Substitutions in a nanobody designed against a DUF493 domain-containing protein

The starting design is a 121-residue nanobody that lies against the strands, a helix and an N-terminal loop of a DUF493 domain-containing protein from Desulfobulbales. All structures are predictions, and changes in binding are computed from them rather than measured.

Target sequence: MNLQDHRPHIVYPCIWSYKVIGEEADLLRQAILQACAPHPVKITVGRSSRGGRYHSLEATIEIGDEQTRLTIFERLKNHPAVKILL

Starting nanobody: QVQLVESGGGSVQAGGSLRLSCAASGYTDDDYNMAWFRQAPGKGDERVAVIDISFGFTNYADSVKGRFTISQDNAKNTVYLQMNSLKPEDTALYYCASWPFGGASLYDYNWGQGTQVTVSS

Computed backbone of the complex, before any changes:
Amino acid sequence: MNLQDHRPHIVYPCIWSYKVIGEEADLLRQAILQACAPHPVKITVGRSSRGGRYHSLEATIEIGDEQTRLTIFERLKNHPAVKILL
Amino acid sequence: QVQLVESGGGSVQAGGSLRLSCAASGYTDDDYNMAWFRQAPGKGDERVAVIDISFGFTNYADSVKGRFTISQDNAKNTVYLQMNSLKPEDTALYYCASWPFGGASLYDYNWGQGTQVTVSS
């Protein structure tokens, strides 16, 4: 009988990707660097929205534990330049 | 109350394709995200693909980039996972999740029951 919540168990360390979307690409890059520090992060440019109003950047980083993954998520979520965080 | 119902799983030979569906009910607007996760036997869980329903931005795990595509039908509150060039390593229970913008913990997600995908050599 396994009626537990079917919640994922992510195995660490792992390579995790955050995608941030907003109107100011330079500020999005700064948000990624601030959120991930002092961990190294690879930043790549994604597609923009139709009309070019929104920019997307992908932050790829090795994450050692769940607390770190969630801390980076919260820092990105709370940054004023980040409109959408995936 | 949000509910998620997956469908489309099955067995296929390597190189084949499948399309999974995840229908969401209980949302009144499009300010949410949906994702596909998978859990292979004896391995941890992996977030395979995610989509922001409002603007359609997507993100993928490196293991599936170029082979899998997440897409949406907003009229039906449904997302799809088109899985092409399937490999035996893609064998897993695939399940969907949804959450409103701002959710940080996996405990805040809504989870589906899952649909099995089996890829044979």
């Amino acid at each position: 009988m396994n009626l537990q919540d079917h919640r994922p168990h992510i195995v660490y360390p792992c390579i995790w990707s955050y995608k941030v979307i907003g109107e100011e690409a330079d500020l999005l890059r700064q948000a990624i660097l601030q959120a991930c520090a002092p961990h190294p992060v690879k930043i790549t440019v994604g597609r923009s929205s139709r009309g070019g109003r929104y920019h997307s950047l992908e932050a790829t980083i090795e994450i050692g534990d769940e607390q770190t993954r969630l801390t980076i998520f919260e820092r990105l979520k709370n940054h004023p330049a980040v409109k959408i965080l995936l | 109350q949000v509910q998620l119902v997956e469908s489309g799983g099955g067995s296929v030979q390597a190189g084949g394709s499948l399309r999974l569906s995840c229908a969401a009910s209980g949302y009144t607007d499009d300010d949410y995200n949906m994702a596909w996760f998978r859990q292979a036997p004896g391995k941890g869980d992996e977030r395979v693909a995610v989509i922001d329903i409002s603007f359609g931005f997507t993100n993928y795990a490196d293991s599936v980039k170029g082979r899998f595509t997440i897409s949406q039908d907003n009229a039906k509150n449904t997302v799809y996972l088109q899985m092409n060039s399937l490999k035996p390593e893609d064998t897993a229970l695939y399940y969907c999740a949804s959450w409103p913008f701002g959710g940080a913990s996996l405990y805040d997600y809504n989870w589906g029951q899952g649909t099995q995908v089996t890829v044979s050599s």

Numbering is sequential along each chain and follows no antibody scheme. In the binder's CDR2 loop, Val50, Phe55 and Phe57 cover a hydrophobic patch formed by target Ile21, Tyr54, Ile84 and Leu86. CDR3 reaches target Phe73 and Lys77 on the helix, while framework residues surround target Pro8. Each variant is compared with the baseline, the best design so far, and all substitutions are in the binder.

Variant 1 changes aspartate 52 to valine and phenylalanine 57 to isoleucine. Both original residues touch target Ile84, and Phe57 also meets target Ile21. The pair is predicted to weaken binding greatly, and no reliable arrangement of the complex emerges. Branched side chains may fit this patch poorly despite being hydrophobic, though their effects cannot be separated.

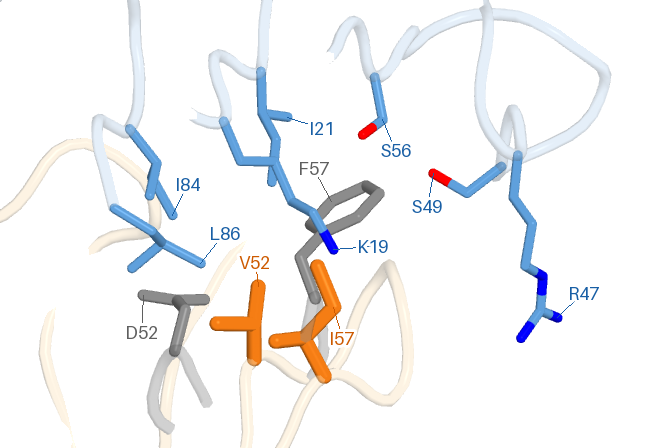
Aspartate 52 to valine and phenylalanine 57 to isoleucine near target Ile21 and Ile84, with old side chains gray, new ones orange and target residues blue. Only one of the repeated predictions is pictured each time, with dashes for its possible hydrogen bonds; the text goes by what most predictions agree on, which may be fewer bonds.

Variant 2 converts asparagine 33 to histidine in CDR1, where the asparagine only grazes target Leu86. The predicted effect is neutral. The ring rests more fully against that leucine, but the added contact brings no evident advantage.

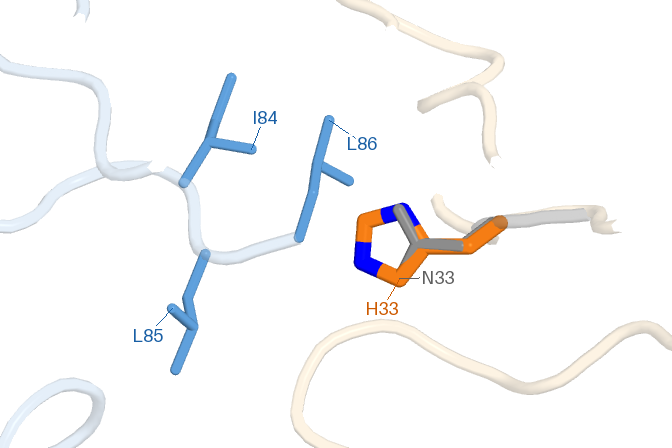
Asparagine 33 to histidine, beside target Ile84, Leu85 and Leu86.

Variant 3 combines phenylalanine 57 to glutamine with glycine 102 to proline. The phenylalanine lies on target Ile21 and Ile84, and the glycine backbone hydrogen-bonds to target Lys77. This design comes out behind in the prediction, with its placement on the target uncertain. A polar amide on a hydrophobic patch or a proline constraining CDR3 could each be responsible.

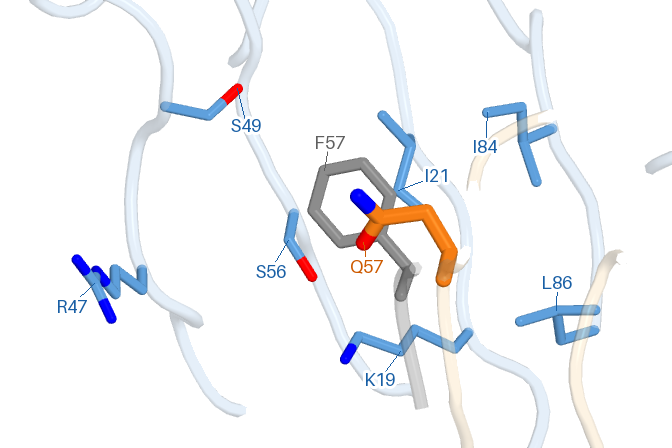
Phenylalanine 57 to glutamine, with target Lys19, Ile21 and Ile84.

Variant 4 changes phenylalanine 55 to arginine, glycine 56 to valine and phenylalanine 101 to tyrosine. Phe55 touches target Tyr54 and Ile84, Phe101 touches target Lys83 and Ile84, and the glycine has no consistent partner. Predicted binding is essentially unchanged. Arg55 retains target Ile84, and Tyr101 hydrogen-bonds to the backbone of target Lys83, perhaps offsetting lost packing.

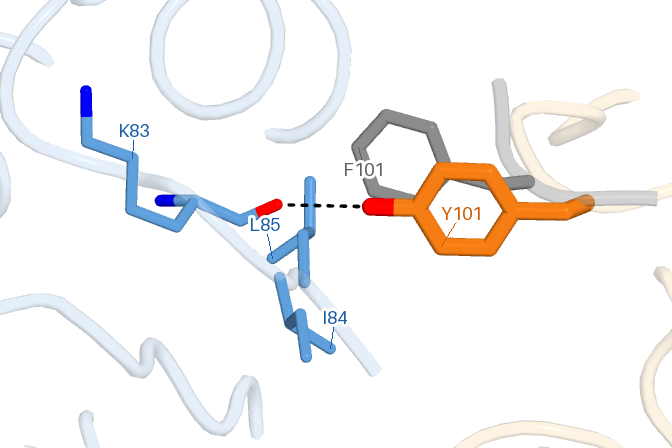
Phenylalanine 101 to tyrosine, near target Lys83, Ile84 and Leu85.

In CDR3, variant 5 takes alanine 104 to tryptophan, leucine 106 to tyrosine and tyrosine 107 to phenylalanine. The originals contact target Phe73, Pro8 and Arg7, respectively. The design comes out level in the prediction. Trp104 lies against target Lys77, Tyr106 spans target Arg7 and Pro8, and Phe107 stays on that arginine, so extra bulk seems mainly to redistribute contacts.

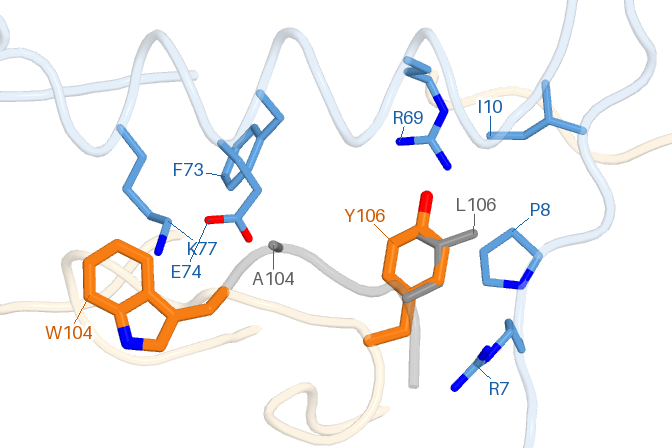
Alanine 104 to tryptophan and leucine 106 to tyrosine, with target Arg7, Pro8, Phe73 and Lys77.

Variant 6 reduces tyrosine 107 to glycine, removing a ring that rests on target Arg7. The prediction hardly moves. Only a glancing contact remains, while binder Leu106 picks up target Ile10. The ring appears dispensable in this design.

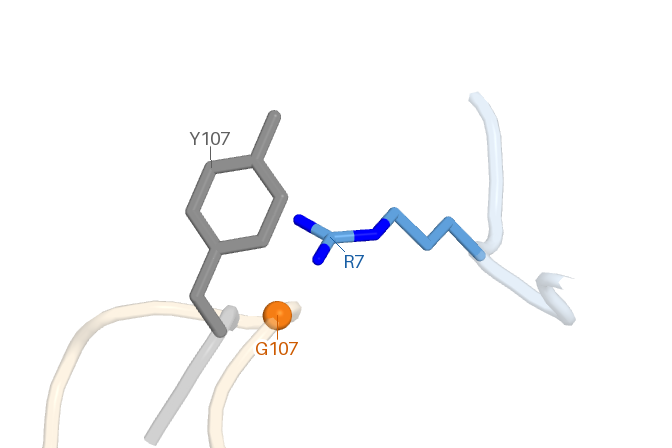
Tyrosine 107 to glycine, beside target Arg7.

Variant 7 changes phenylalanine 55 to tyrosine, glycine 56 to arginine and leucine 106 to aspartate. Phe55 meets target Tyr54 and Ile84, Leu106 meets target Pro8, and the glycine lacks a steady contact. The predicted effect is neutral. Tyr55 preserves the ring contacts, and Asp106 forms a salt bridge with target Arg69, but binder Ala104 leaves target Phe73. The charge pair may merely compensate for lost nonpolar contact.

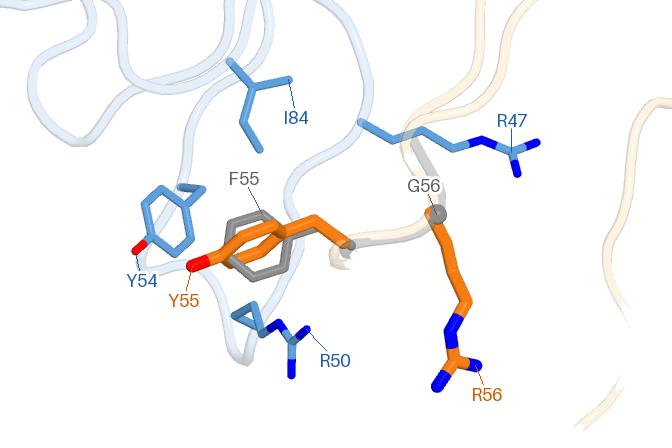
Phenylalanine 55 to tyrosine and glycine 56 to arginine, near target Arg50, Tyr54 and Ile84.

Variant 8 takes glycine 102 to serine, glycine 103 to arginine and tyrosine 107 to leucine. The originals respectively hydrogen-bond to target Lys77, brush target Phe73 and rest on target Arg7. Modelled binding stays about the same. Ser102 keeps the backbone bond and adds packing on the lysine, and the other two positions keep their partners, which may explain the tolerance.

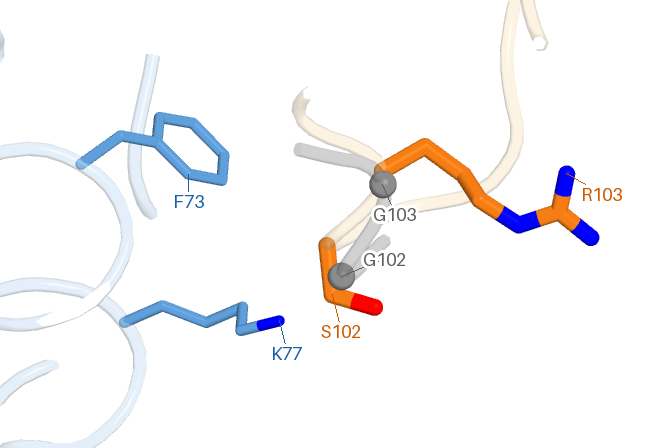
Glycine 102 to serine and glycine 103 to arginine, with target Phe73 and Lys77.

Variant 9 changes aspartate 52 to serine, asparagine 59 to tyrosine and phenylalanine 101 to tyrosine. Asp52 touches target Ile84, Asn59 hydrogen-bonds to target Ser17 and lies against target Lys19, and Phe101 meets target Lys83 and Ile84. The combination is predicted to strengthen binding and becomes the baseline. Tyr59 lies across target Ser17 and Glu58, while Ser52 and Tyr101 contact target Ile84. Target Glu58 loses both its unfavorable approach to binder Asp62 and its salt bridge with binder Lys65. Covering the strands with a ring and removing a charge beside a hydrophobic residue are plausible benefits, but neither is isolated.

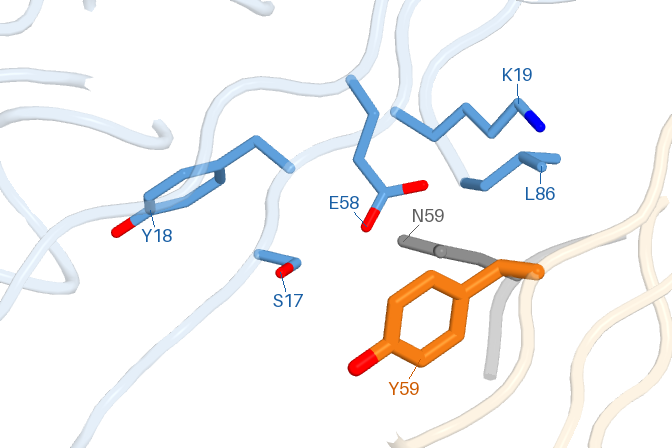
Asparagine 59 to tyrosine, with target Ser17, Lys19 and Glu58.

Variant 10 converts phenylalanine 55 to asparagine, glycine 103 to serine and alanine 104 to serine. Phe55 now contacts target Arg50, Tyr54, Lys83 and Ile84, while the other two skim target Lys77 and Phe73. The predicted effect is negative. Asn55 keeps only target Ile84, and binder Val50 and Trp99 lose their packing on target Leu86. A new hydrogen bond from Ser104 to target Glu74 apparently cannot repay these combined losses.

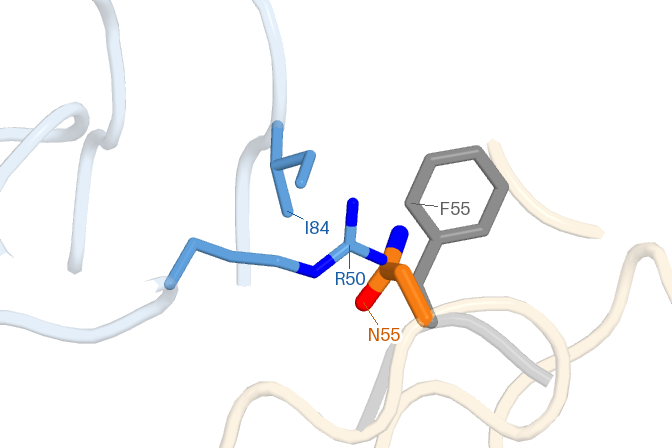
Phenylalanine 55 to asparagine near target Arg50 and Ile84, with the old binder overlaid on the new pose.

Variant 11 pairs threonine 58 to alanine with tyrosine 107 to phenylalanine. The threonine backbone bonds to target Lys19, and the tyrosine touches target Arg7 and Leu70. The design comes out far behind in the prediction. Ala58 preserves the bond, whereas Phe107 has no lasting contact. Earlier tolerance at position 107 suggests that the threonine may support the shape of CDR2, although the baseline has since changed and either substitution could matter.

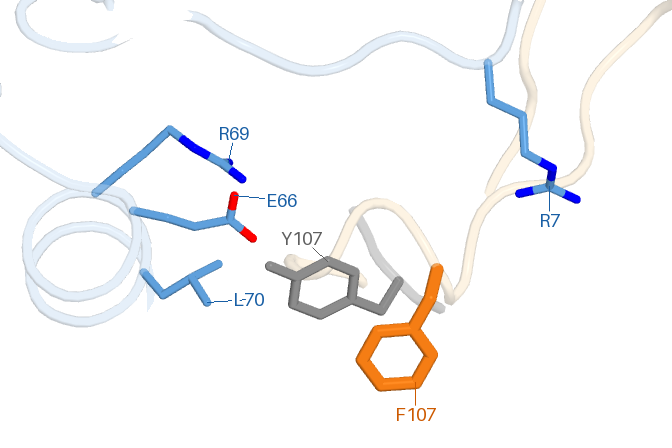
Tyrosine 107 to phenylalanine, near target Arg7 and Leu70.

Variant 12 changes tryptophan 99 to tyrosine and glycine 103 to serine. The tryptophan hydrogen-bonds to the backbone of target Leu85 and rests on target Leu86, and the glycine grazes target Lys77. The predicted effect is positive, and both substitutions enter the baseline. Tyr99 and Ser103 only brush target Leu86 and Phe73, respectively, so their own contacts do not explain the gain. It may arise from a shift of the whole binder, which lets its Asp45 bond to target His6 and its Tyr59 reach target Lys19.

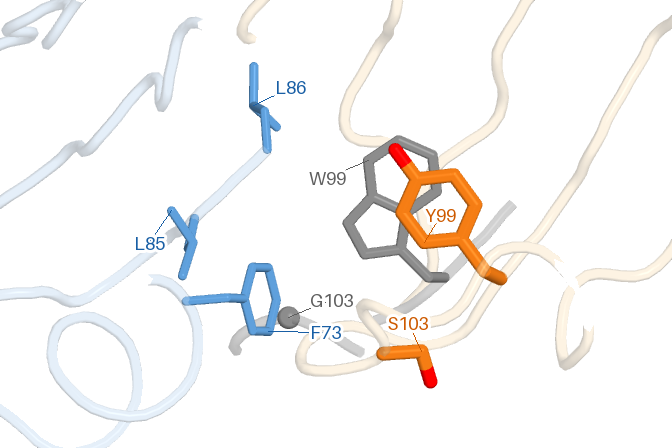
Tryptophan 99 to tyrosine and glycine 103 to serine, with target Phe73, Leu85 and Leu86.

Variant 13 takes alanine 104 to serine and tyrosine 107 to arginine. The alanine touches target Phe73 and bonds through its backbone to target Arg69, while the tyrosine lies against target Pro8 and bonds to its backbone. Predicted binding holds steady. Ser104 keeps both interactions and Arg107 disengages, with rearranged framework contacts around target Pro8 possibly compensating.

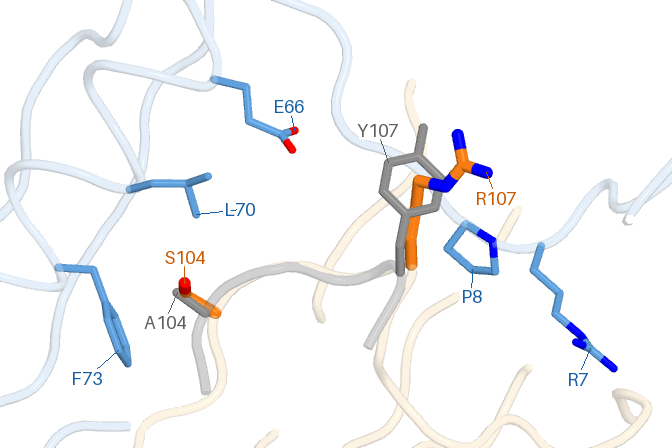
Alanine 104 to serine and tyrosine 107 to arginine, near target Arg7, Pro8 and Phe73.

Variant 14 changes phenylalanine 55 to serine, removing a ring from target Lys83 and Ile84. It ties roughly with the baseline in the prediction. The serine backbone hydrogen-bonds to target Arg50, suggesting that this position can exchange packing for a polar interaction.

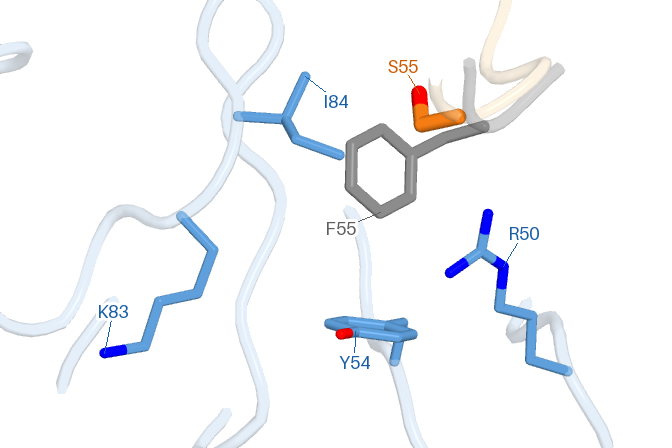
Phenylalanine 55 to serine, with target Arg50, Lys83 and Ile84.

Variant 15 converts serine 54 to tyrosine at a CDR2 position in faint contact with target Arg50. The substitution is predicted to weaken binding. The new ring finds no stable partner on the target, and the contacts leave the loss unexplained.

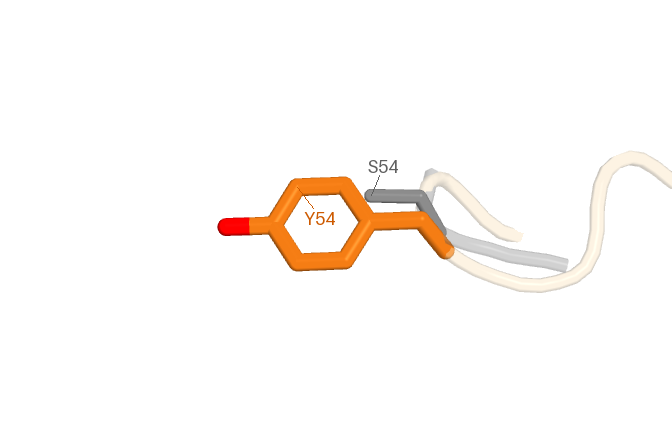
Serine 54 to tyrosine, with no target residue close enough to draw.

Variant 16 changes glycine 102 to isoleucine, where the backbone bonds to target Lys77. The predicted effect is negligible. Ile102 nestles against target Lys77, Lys83 and Ile84, but the backbone bond disappears, as does the salt bridge between binder Lys65 and target Glu58. Gains and losses probably cancel.

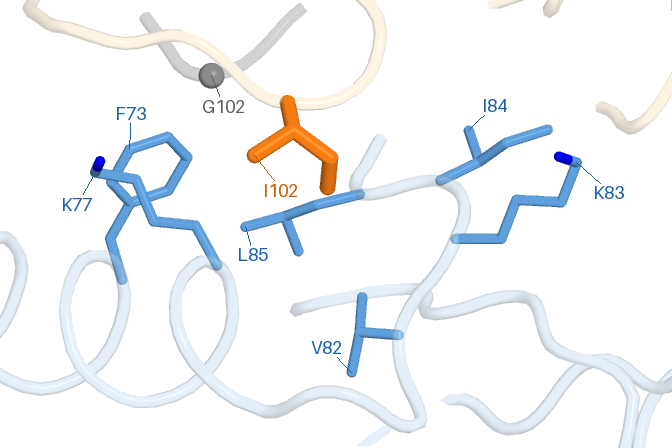
Glycine 102 to isoleucine, among target Lys77, Lys83 and Ile84.

Variant 17 combines tyrosine 59 to glutamine with serine 103 to tyrosine. Tyr59 covers target Ser17, Lys19 and Glu58, and Ser103 skims target Phe73. The pair comes out behind in the prediction. Gln59 keeps those partners and adds hydrogen bonds, Tyr103 remains marginal, and binder Gly102 loses its bond to target Lys77. The strands may favor a ring at 59, or the new tyrosine may disturb CDR3.

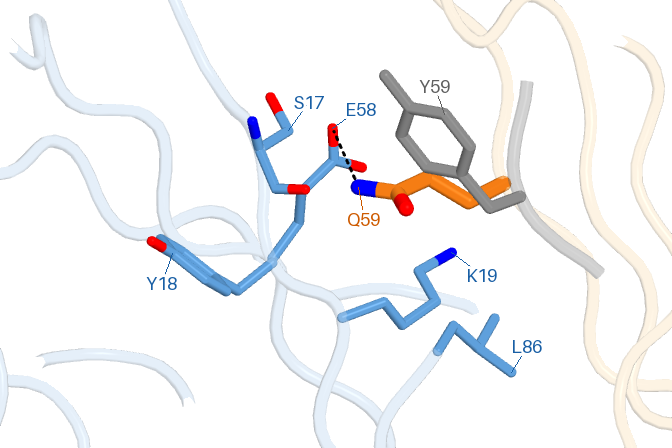
Tyrosine 59 to glutamine, with target Ser17, Lys19 and Glu58.

Variant 18 applies asparagine 33 to histidine to the current baseline, where the asparagine lightly touches target Leu85 and Leu86. The substitution is predicted to strengthen binding and is carried forward. His33 settles against target Leu86 as binder Val50 loses that contact. Histidine makes the same contact without benefit in variant 2, so its value probably depends on the intervening substitutions or the shifted pose.

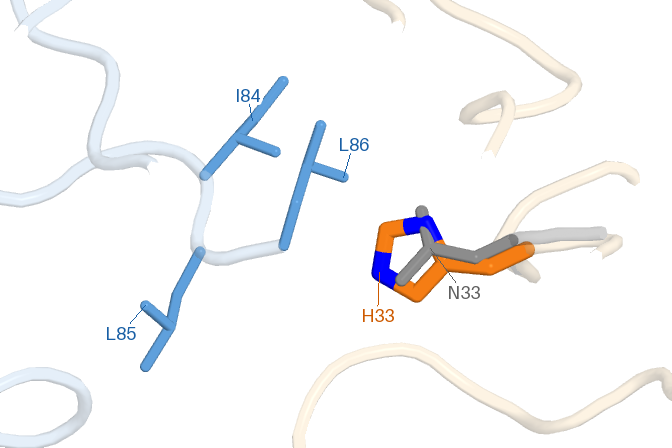
Asparagine 33 to histidine, near target Ile84, Leu85 and Leu86.

Variant 19 repeats alanine 104 to serine and tyrosine 107 to arginine. The alanine still engages target Arg69 and Phe73, while the tyrosine now only grazes target Arg7. The prediction is about level, and the baseline stands. Both new residues reproduce the old contacts, consistent with little dependence on these side chains.

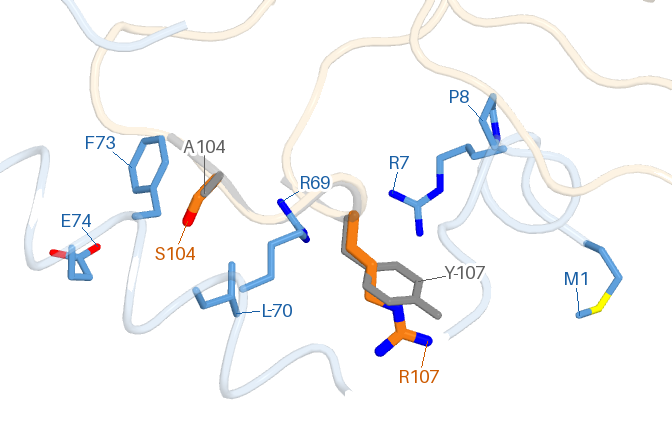
Alanine 104 to serine and tyrosine 107 to arginine, with target Arg7, Arg69 and Phe73.

The best design overall is variant 18, which carries His33, Ser52, Tyr59, Tyr99, Tyr101 and Ser103. It comes out far ahead of the starting nanobody in the prediction, and its interface is modelled with confidence.

Final sequence: QVQLVESGGGSVQAGGSLRLSCAASGYTDDDYHMAWFRQAPGKGDERVAVISISFGFTYYADSVKGRFTISQDNAKNTVYLQMNSLKPEDTALYYCASYPYGSASLYDYNWGQGTQVTVSS

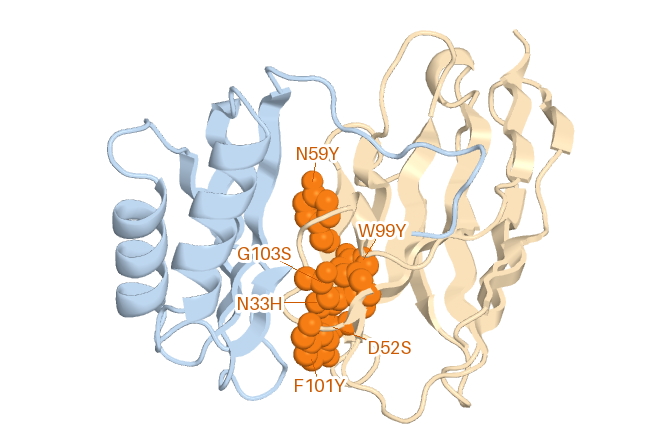
The final complex, with the target pale blue, the binder pale orange and side chains that differ from the start as orange spheres.

Against this target, the predictions favor a binder that covers the strands with rings: Phe57 on target Ile21, Tyr54 and Ile84, Tyr59 across target Ser17, Lys19, Glu58 and Leu86, and His33 on target Leu86. The histidine helps in the setting of Ser52, Tyr59, Tyr99, Tyr101 and Ser103, whose own benefits are seen only in groups. Binder Thr58, Gly102 and Ala104 supply backbone hydrogen bonds to target Lys19, Lys77 and Arg69, respectively. The framework, left unvaried, also carries much of the interface: Asp45, Tyr95 and Trp111 hold the target's N-terminal loop, binder Arg47 meets target Trp16 and Ser17, and Lys65 pairs with target Glu58.

Binder positions 55, 104, 106 and 107 accept varied side chains in at least some settings, and added bulk or charge there brings no predicted gain. The predictions disfavor tyrosine at binder position 54 and the combinations that replace Phe57, Thr58 or Tyr59, put proline at 102, or shed packing at position 55 and on target Leu86 while also altering CDR3. They favor preserving hydrophobic cover on the strands over simply adding hydrogen bonds or salt bridges.